Mutating a nanobody against an Enterocloster HPr domain-containing protein

The target is an HPr domain-containing protein from Enterocloster, possibly just one domain of it.

Target sequence: MRTRRNAMQYLEIYFKNMEEMVDFVRRANTVEADVDLQFGHILVDAKSIQGVLAMGCGCHAKAVVHSQDPEDLERLKAKA

Starting nanobody, numbered sequentially along the chain: QVQLVESGGGSVQAGGSLRLSCAASGVTLSSSATGWFRQAPGKQREFVAAISSDGSETYYADSVKGRFTITRDNAKNTMYLQMDSLKPEDTAVYYCNAGSPSDSDEPDNYWGQGTQVTVSS

Computed backbone of the complex, before any changes:
């Protein structure tokens, strides 16, 4: 059975520099569910450091989290 | 003023080596992840290598793993790319990239002018 689209969570992100991208990929790799990053019309695997860095920094993205677990979304948010 | 100055590019035969340098002023390279990108004629700019802010992790494109090594000398505020076993497909303009953390909406993202690397067979 396919996962319904309303079973996803979303997080708007701006990647100011390469450090923010690296930190995000690290956080995405702590999440069991699939996580994608949407850069405009391009969708990349958020767990792939090479794929994410290839998009370049200084850009807006939307994380697509394939779960309804609020902890999965919380793990993706930046921590002070 | 932020300034990134690449050097060390040139022409080399396949199998040879080059060492690129990126000297930074106006930004501290250890304050963020920094790295190298390259662009061949008619192709999109592609990721080559990166080093984390604390230097504990390095990342490489699959096409260069085992051949290229990124390092950083924090005392000189300079980043390096050691390129060994060079192949003709490594021919490109190589750019260093740096930024620093900021709470501003504006990108804090700087690029050098680039240095040409040409590998002939």
């Amino acid at each position: 059975m396919r996962t319904r689209r309303n079973a996803m969570q979303y997080l708007e992100i701006y990647f100011k520099n390469m450090e923010e991208m690296v930190d995000f990929v690290r956080r995405a790799n702590t999440v069991e569910a699939d996580v994608d990053l949407q850069f405009g019309h391009i969708l990349v695997d958020a767990k792939s450091i090479q794929g994410v860095l290839a998009m370049g920094c200084g850009c807006h993205a939307k994380a697509v989290v394939h779960s309804q677990d609020p902890e999965d979304l919380e793990r993706l948010k930046a921590k002070a | 003023q932020v300034q990134l100055v690449e050097s060390g590019g040139g022409s080399v035969q396949a199998g040879g080596s080059l060492r690129l340098s990126c000297a930074a002023s106006g930004v501290t390279l250890s304050s963020s992840a920094t790295g190298w990108f390259r662009q061949a004629p008619g192709k999109q700019r592609e990721f080559v290598a990166a080093i984390s802010s604390d230097g504990s992790e390095t990342y490489y494109a699959d096409s260069v793993k085992g051949r290229f090594t990124i390092t950083r000398d924090n005392a000189k505020n300079t980043m390096y790319l050691q390129m060994d076993s060079l192949k003709p497909e490594d021919t490109a303009v190589y750019y260093c990239n740096a930024g620093s953390p900021s709470d501003s909406d504006e990108p804090d993202n700087y690029w050098g002018q680039g240095t040409q690397v040409t590998v002939s067979s």

All structures and binding effects here were computed, and none was measured.

Introducing serine in place of the nanobody's Gly35, leucine in place of Gly99 and valine in place of Pro107 was predicted to lower binding. The glycines had grazed the target's Met18 and Asn17, respectively, while Pro107 had no steady contact. The mutant gave no reliable pose, so the starting design remained the current lead.

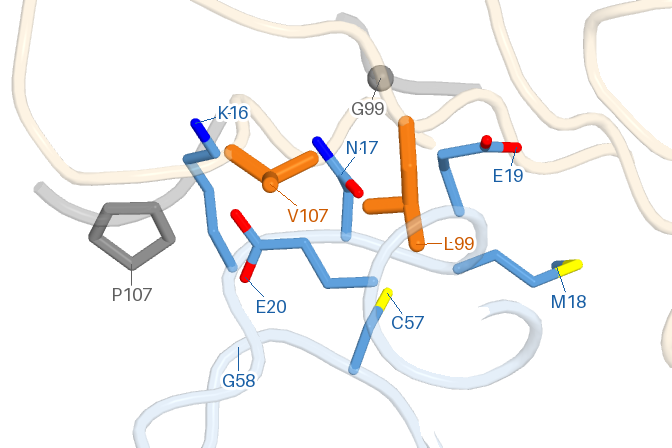
Leucine in place of Gly99 and valine in place of Pro107, overlaid on the earlier pose near target Lys16 to Glu20, with old side chains gray, new ones orange and target residues blue. These views use one predicted model apiece and draw its polar contacts as dashes; some don't hold up in repeat predictions, and the text doesn't count them.

The expected effect on affinity of valine in place of Ala33, histidine in place of Gly99 and serine in place of Pro101 was beneficial. Val33 kept alanine's contacts with the target's Met18 and Glu19 and also reached Val22, plausibly filling more of a hydrophobic patch. His99 hydrogen-bonded to target Asn17, while Ser100 lost its backbone bond there and Asp108 left target Lys16. Ser101 had no steady contact. All three mutations entered the current lead.

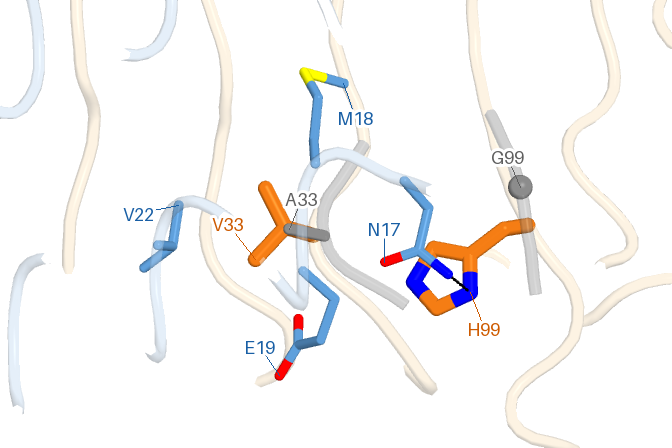
Valine in place of Ala33 and histidine in place of Gly99, with target Asn17, Met18, Glu19 and Val22.

Our model estimated that glutamine in place of Ala50 greatly diminished binding. This CDR2 alanine had lightly touched the target's Met18, and the mutant could not be placed with confidence. A longer, polar side chain probably fitted poorly beside the methionine.

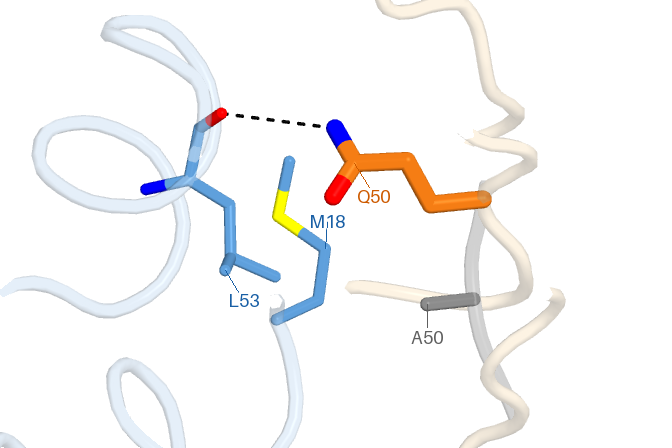
Glutamine in place of Ala50, with target Met18 and Leu53.

With threonine in place of Ser52, glycine in place of His99 and threonine in place of Asp108, the predicted verdict was a large improvement. Restoring Gly99 gave up histidine's hydrogen bond to the target's Asn17, but Thr108 gained a backbone bond to that residue. Thr52, like serine, only brushed target Arg26. The nanobody's Phe37 now packed against target Gly56 and its Ala50 against Met18, while Ser101 made a backbone bond to Glu19. That suggested a snugger fit overall, though no single mutation could be credited. This became the current lead.

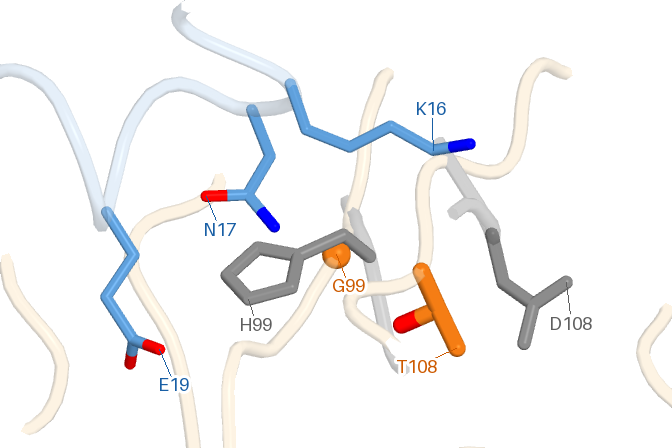
Glycine in place of His99 and threonine in place of Asp108, with target Lys16, Asn17 and Glu19.

Predicted affinity with proline in place of Gly35, valine in place of Ala50 and tyrosine in place of Asn97 turned out far lower. All three original residues had bordered the target's Met18, so enlarging them may have crowded it out. No dependable pose emerged.

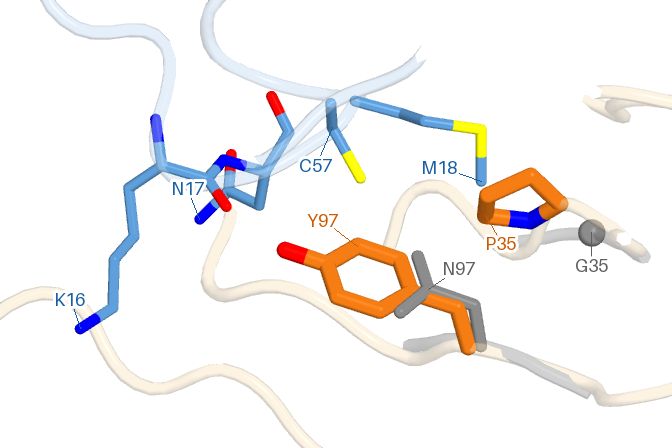
Tyrosine in place of Asn97 and proline in place of Gly35, overlaid on the earlier pose near target Met18 and Cys57.

Introducing phenylalanine in place of Gly35, proline in place of Thr52 and asparagine in place of Pro107 was expected to lower binding sharply. Phe35 reached the target's Met18, Val22 and Leu53, but the pose shifted. Val33 and Ala50 lost Met18, Phe37 lost target Gly56, and Asn107 lacked proline's contact with target Lys16. Pro52 still grazed target Arg26. The new ring may have displaced more useful packing than it added.

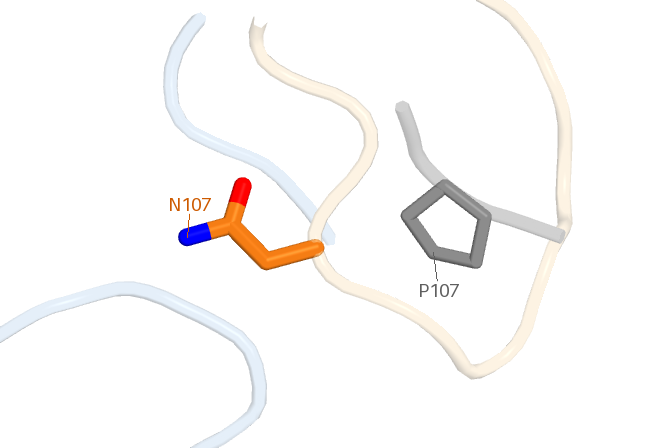
Asparagine in place of Pro107, with the old binder overlaid on the new pose and no target residue near enough to draw.

The computed effect of histidine in place of Thr34 was detrimental. Either residue only skimmed the target's Met18. Val33 gained a backbone bond to target Glu19, but Ser101 lost its bonds to Glu19 and Glu20, and Pro107 left Lys16. The bulkier residue seemed to disturb CDR3 indirectly.

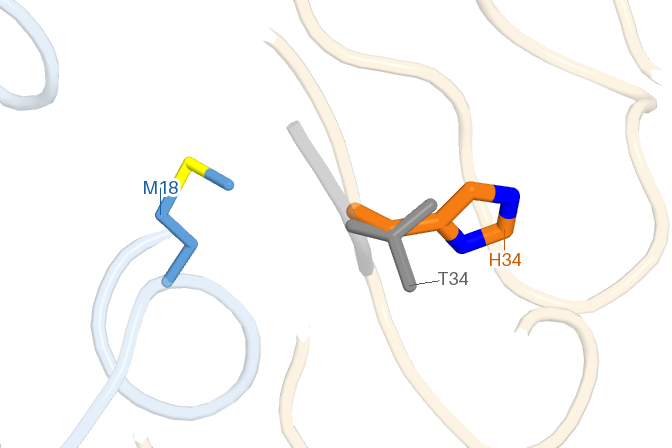
Histidine in place of Thr34, with target Met18.

Our model estimated that glycine in place of Ser32 boosted binding, and this design became the current lead. Both residues merely grazed the target's Glu19, so the contacts did not explain the gain. Glycine may have let CDR1 settle more comfortably.

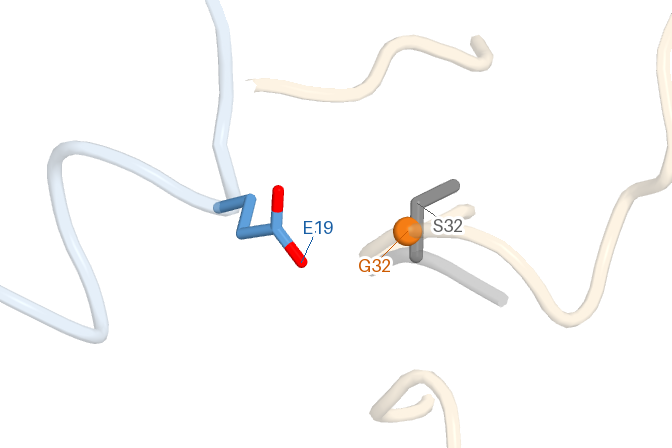
Glycine in place of Ser32, with target Glu19.

With tryptophan in place of Ala50, isoleucine in place of Tyr59 and isoleucine in place of Asn97, the predicted verdict was severe impairment. Tyr59 had rested on the target's Ile49 and Leu53, and the other two on Met18. No credible pose remained. Crowding at position 50 was one plausible cause, and losing the tyrosine ring another.

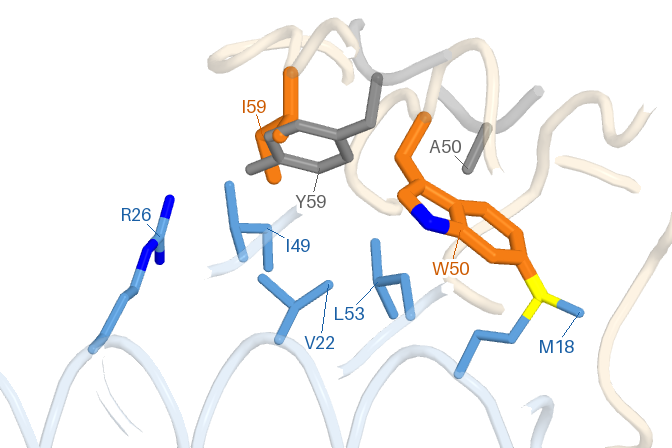
Isoleucine in place of Tyr59 and tryptophan in place of Ala50, with target Met18, Ile49 and Leu53.

Modelled affinity with isoleucine in place of Asn97, histidine in place of Ser100 and tyrosine in place of Asn109 came out much lower. Ile97 still packed on the target's Met18, and His100 made a backbone bond to Asn17. Tyr109 traded asparagine's hold on target Lys16 for packing against Asn17, Cys57 and Gly58. Despite new backbone bonds from Val33, Ser102 and Ser104, the nanobody's Phe47 and Ala50 lost Met18, and Ser101 lost its bond to Asn17. The added contacts apparently could not compensate.

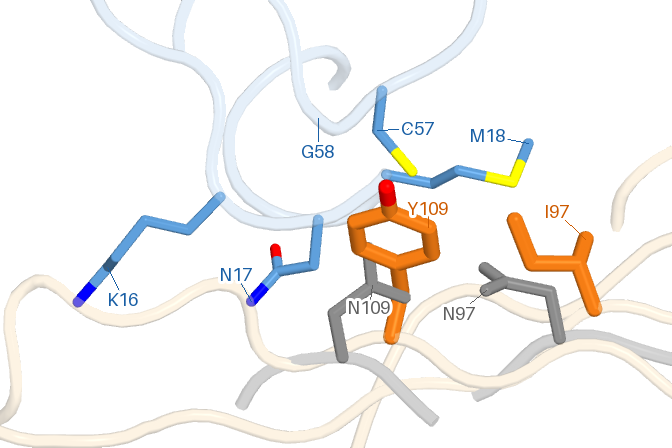
Tyrosine in place of Asn109 and isoleucine in place of Asn97, with target Lys16, Asn17, Met18, Cys57 and Gly58.

Introducing serine in place of Asn97, leucine in place of Ser100 and serine in place of Asn109 was predicted to lower binding substantially. Ser97 hardly reached the target's Met18. Ser109 kept the hydrogen bond to the target's Lys16 backbone but lost the packing, and Leu100 made a backbone bond to Asn17. Again Phe47 and Ala50 lost Met18 and Ser101 lost its Asn17 bond, suggesting that those contacts mattered.

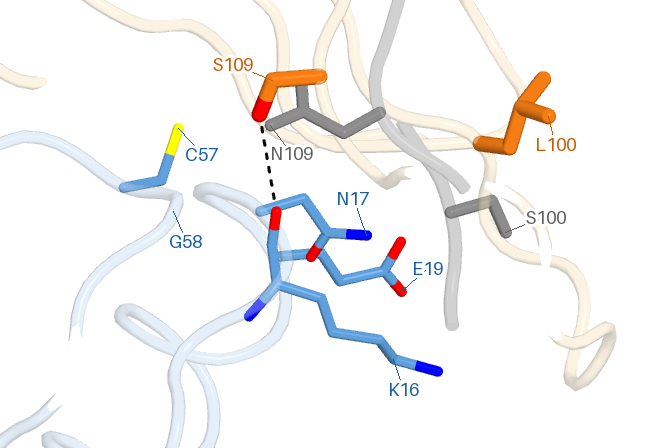
Serine in place of Asn109 and leucine in place of Ser100, with target Lys16, Asn17 and Glu19.

The expected effect of asparagine in place of Val33, isoleucine in place of Ala50 and glutamine in place of Gly99 was strongly detrimental. No trustworthy pose was found. The design put a polar group where valine had met the target's Met18 and Val22, and added bulk beside Met18 and Asn17, any of which could have hurt.

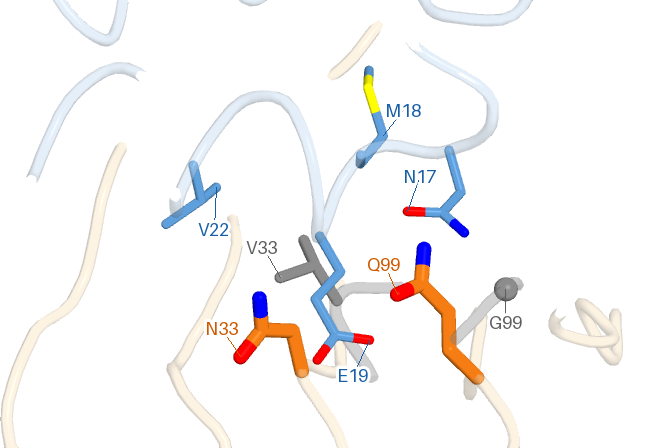
Asparagine in place of Val33 and glutamine in place of Gly99, with target Asn17, Met18, Glu19 and Val22.

Our model estimated that tyrosine in place of Gly32 diminished binding drastically. Glycine had only brushed the target's Glu19, yet this mutation alone left the pose unresolved. Together with the earlier serine comparison, this suggested little room for a side chain here.

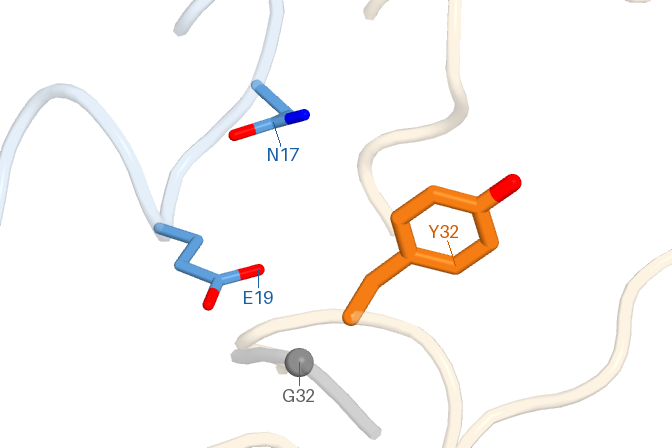
Tyrosine in place of Gly32, with target Asn17 and Glu19.

With serine in place of Gly32, isoleucine in place of Val33 and aspartate in place of Thr108, the computed verdict was major impairment. Ser32 still grazed the target's Glu19, and Ile33 kept valine's packing and added a backbone bond to Glu19. Asp108 retained the bond to target Asn17 and formed a salt bridge with Lys16. However, Phe37 lost target Gly56, Ala50 lost Met18, and Ser101 lost its Asn17 bond. An attractive charge pair did not rescue the overall fit.

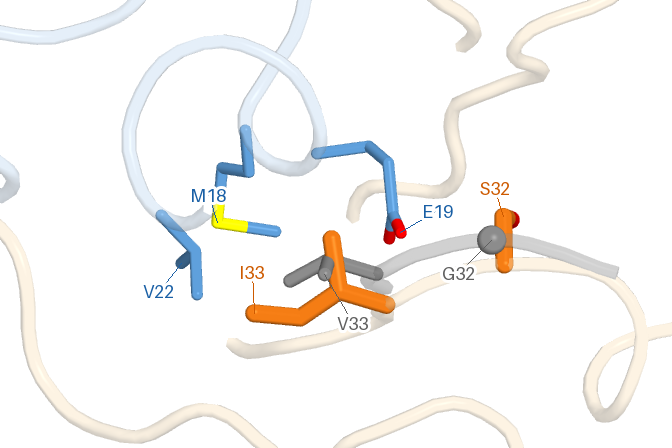
Isoleucine in place of Val33 and serine in place of Gly32, with target Met18, Glu19 and Val22.

Predicted affinity with asparagine in place of Ser31, alanine in place of Gly35 and glutamine in place of Glu57 turned out far lower, with no reliable pose. Neutral glutamine could not reproduce Glu57's salt bridge to the target's Arg26. The other mutations added bulk near target Glu19 and Met18, so the cause stayed uncertain.

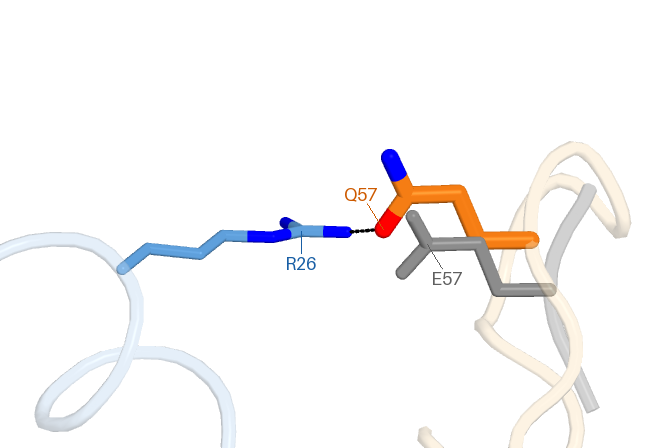
Glutamine in place of Glu57, with target Arg26.

Introducing lysine in place of Gly32, valine in place of Asn97 and isoleucine in place of Pro107 was expected to lower binding greatly. The originals had touched the target's Glu19, Met18 and Lys16, respectively. Lysine might have paired with Glu19, but no convincing pose formed, consistent with position 32 favoring small size.

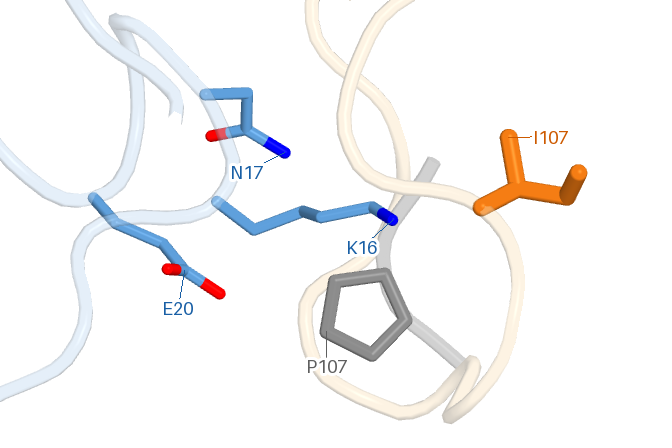
Isoleucine in place of Pro107, overlaid on the earlier pose near target Lys16, Asn17 and Glu20.

The modelled effect of leucine in place of Val33, alanine in place of Pro107 and aspartate in place of Asn109 was heavily detrimental. Val33 had packed on the target's Met18, Glu19 and Val22, and the other two on Lys16. The replacements were chemically modest, but without a dependable pose their roles could not be separated.

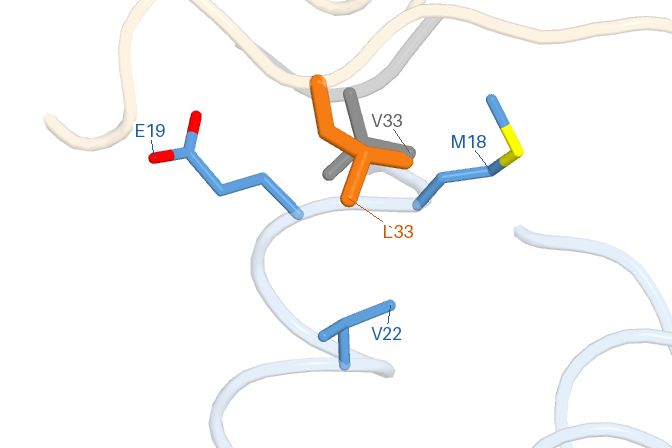
Leucine in place of Val33, with target Met18, Glu19 and Val22.

The best design overall was therefore the one that introduced Gly32 and also carried Val33, Thr52, Ser101 and Thr108. It was predicted to bind far better than the starting nanobody, with a confidently modelled interface.

Final sequence: QVQLVESGGGSVQAGGSLRLSCAASGVTLSSGVTGWFRQAPGKQREFVAAITSDGSETYYADSVKGRFTITRDNAKNTMYLQMDSLKPEDTAVYYCNAGSSSDSDEPTNYWGQGTQVTVSS

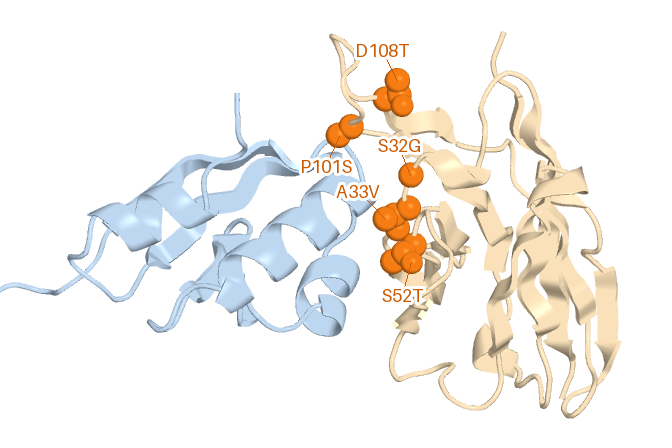
The whole final complex, with the target pale blue, the nanobody pale orange and side chains that differ from the start as orange spheres.

For this target, the predictions favored a close fit around its Met18, supplied by the nanobody's Val33, Phe37, Phe47, Ala50 and Asn97. That meant a compact hydrophobic residue at 33, aromatic rings at 37 and 47, a small side chain at 50 and asparagine at 97. Phe47 and Tyr59 covered the target's hydrophobic Leu53, with Tyr59 also reaching Ile49. At the polar edges, acidic Glu57 paired with target Arg26, and Lys65 hydrogen-bonded to Gln50. In CDR3, small polar residues at 101, 108 and 109, along with Pro107, engaged the target's Lys16, Asn17, Glu19 and Glu20. Much of this rested on modelled contacts or combined mutations.

The single mutations gave the clearest guidance, favoring glycine at 32 and arguing against tyrosine there, histidine at 34 and glutamine at 50. Every design that enlarged Gly35 or replaced Asn97 also fared worse, though always alongside other changes. Above all, the predictions favored avoiding bulk around the target's Met18 and preserving the packing there, even when a mutation offered a new hydrogen bond or salt bridge elsewhere.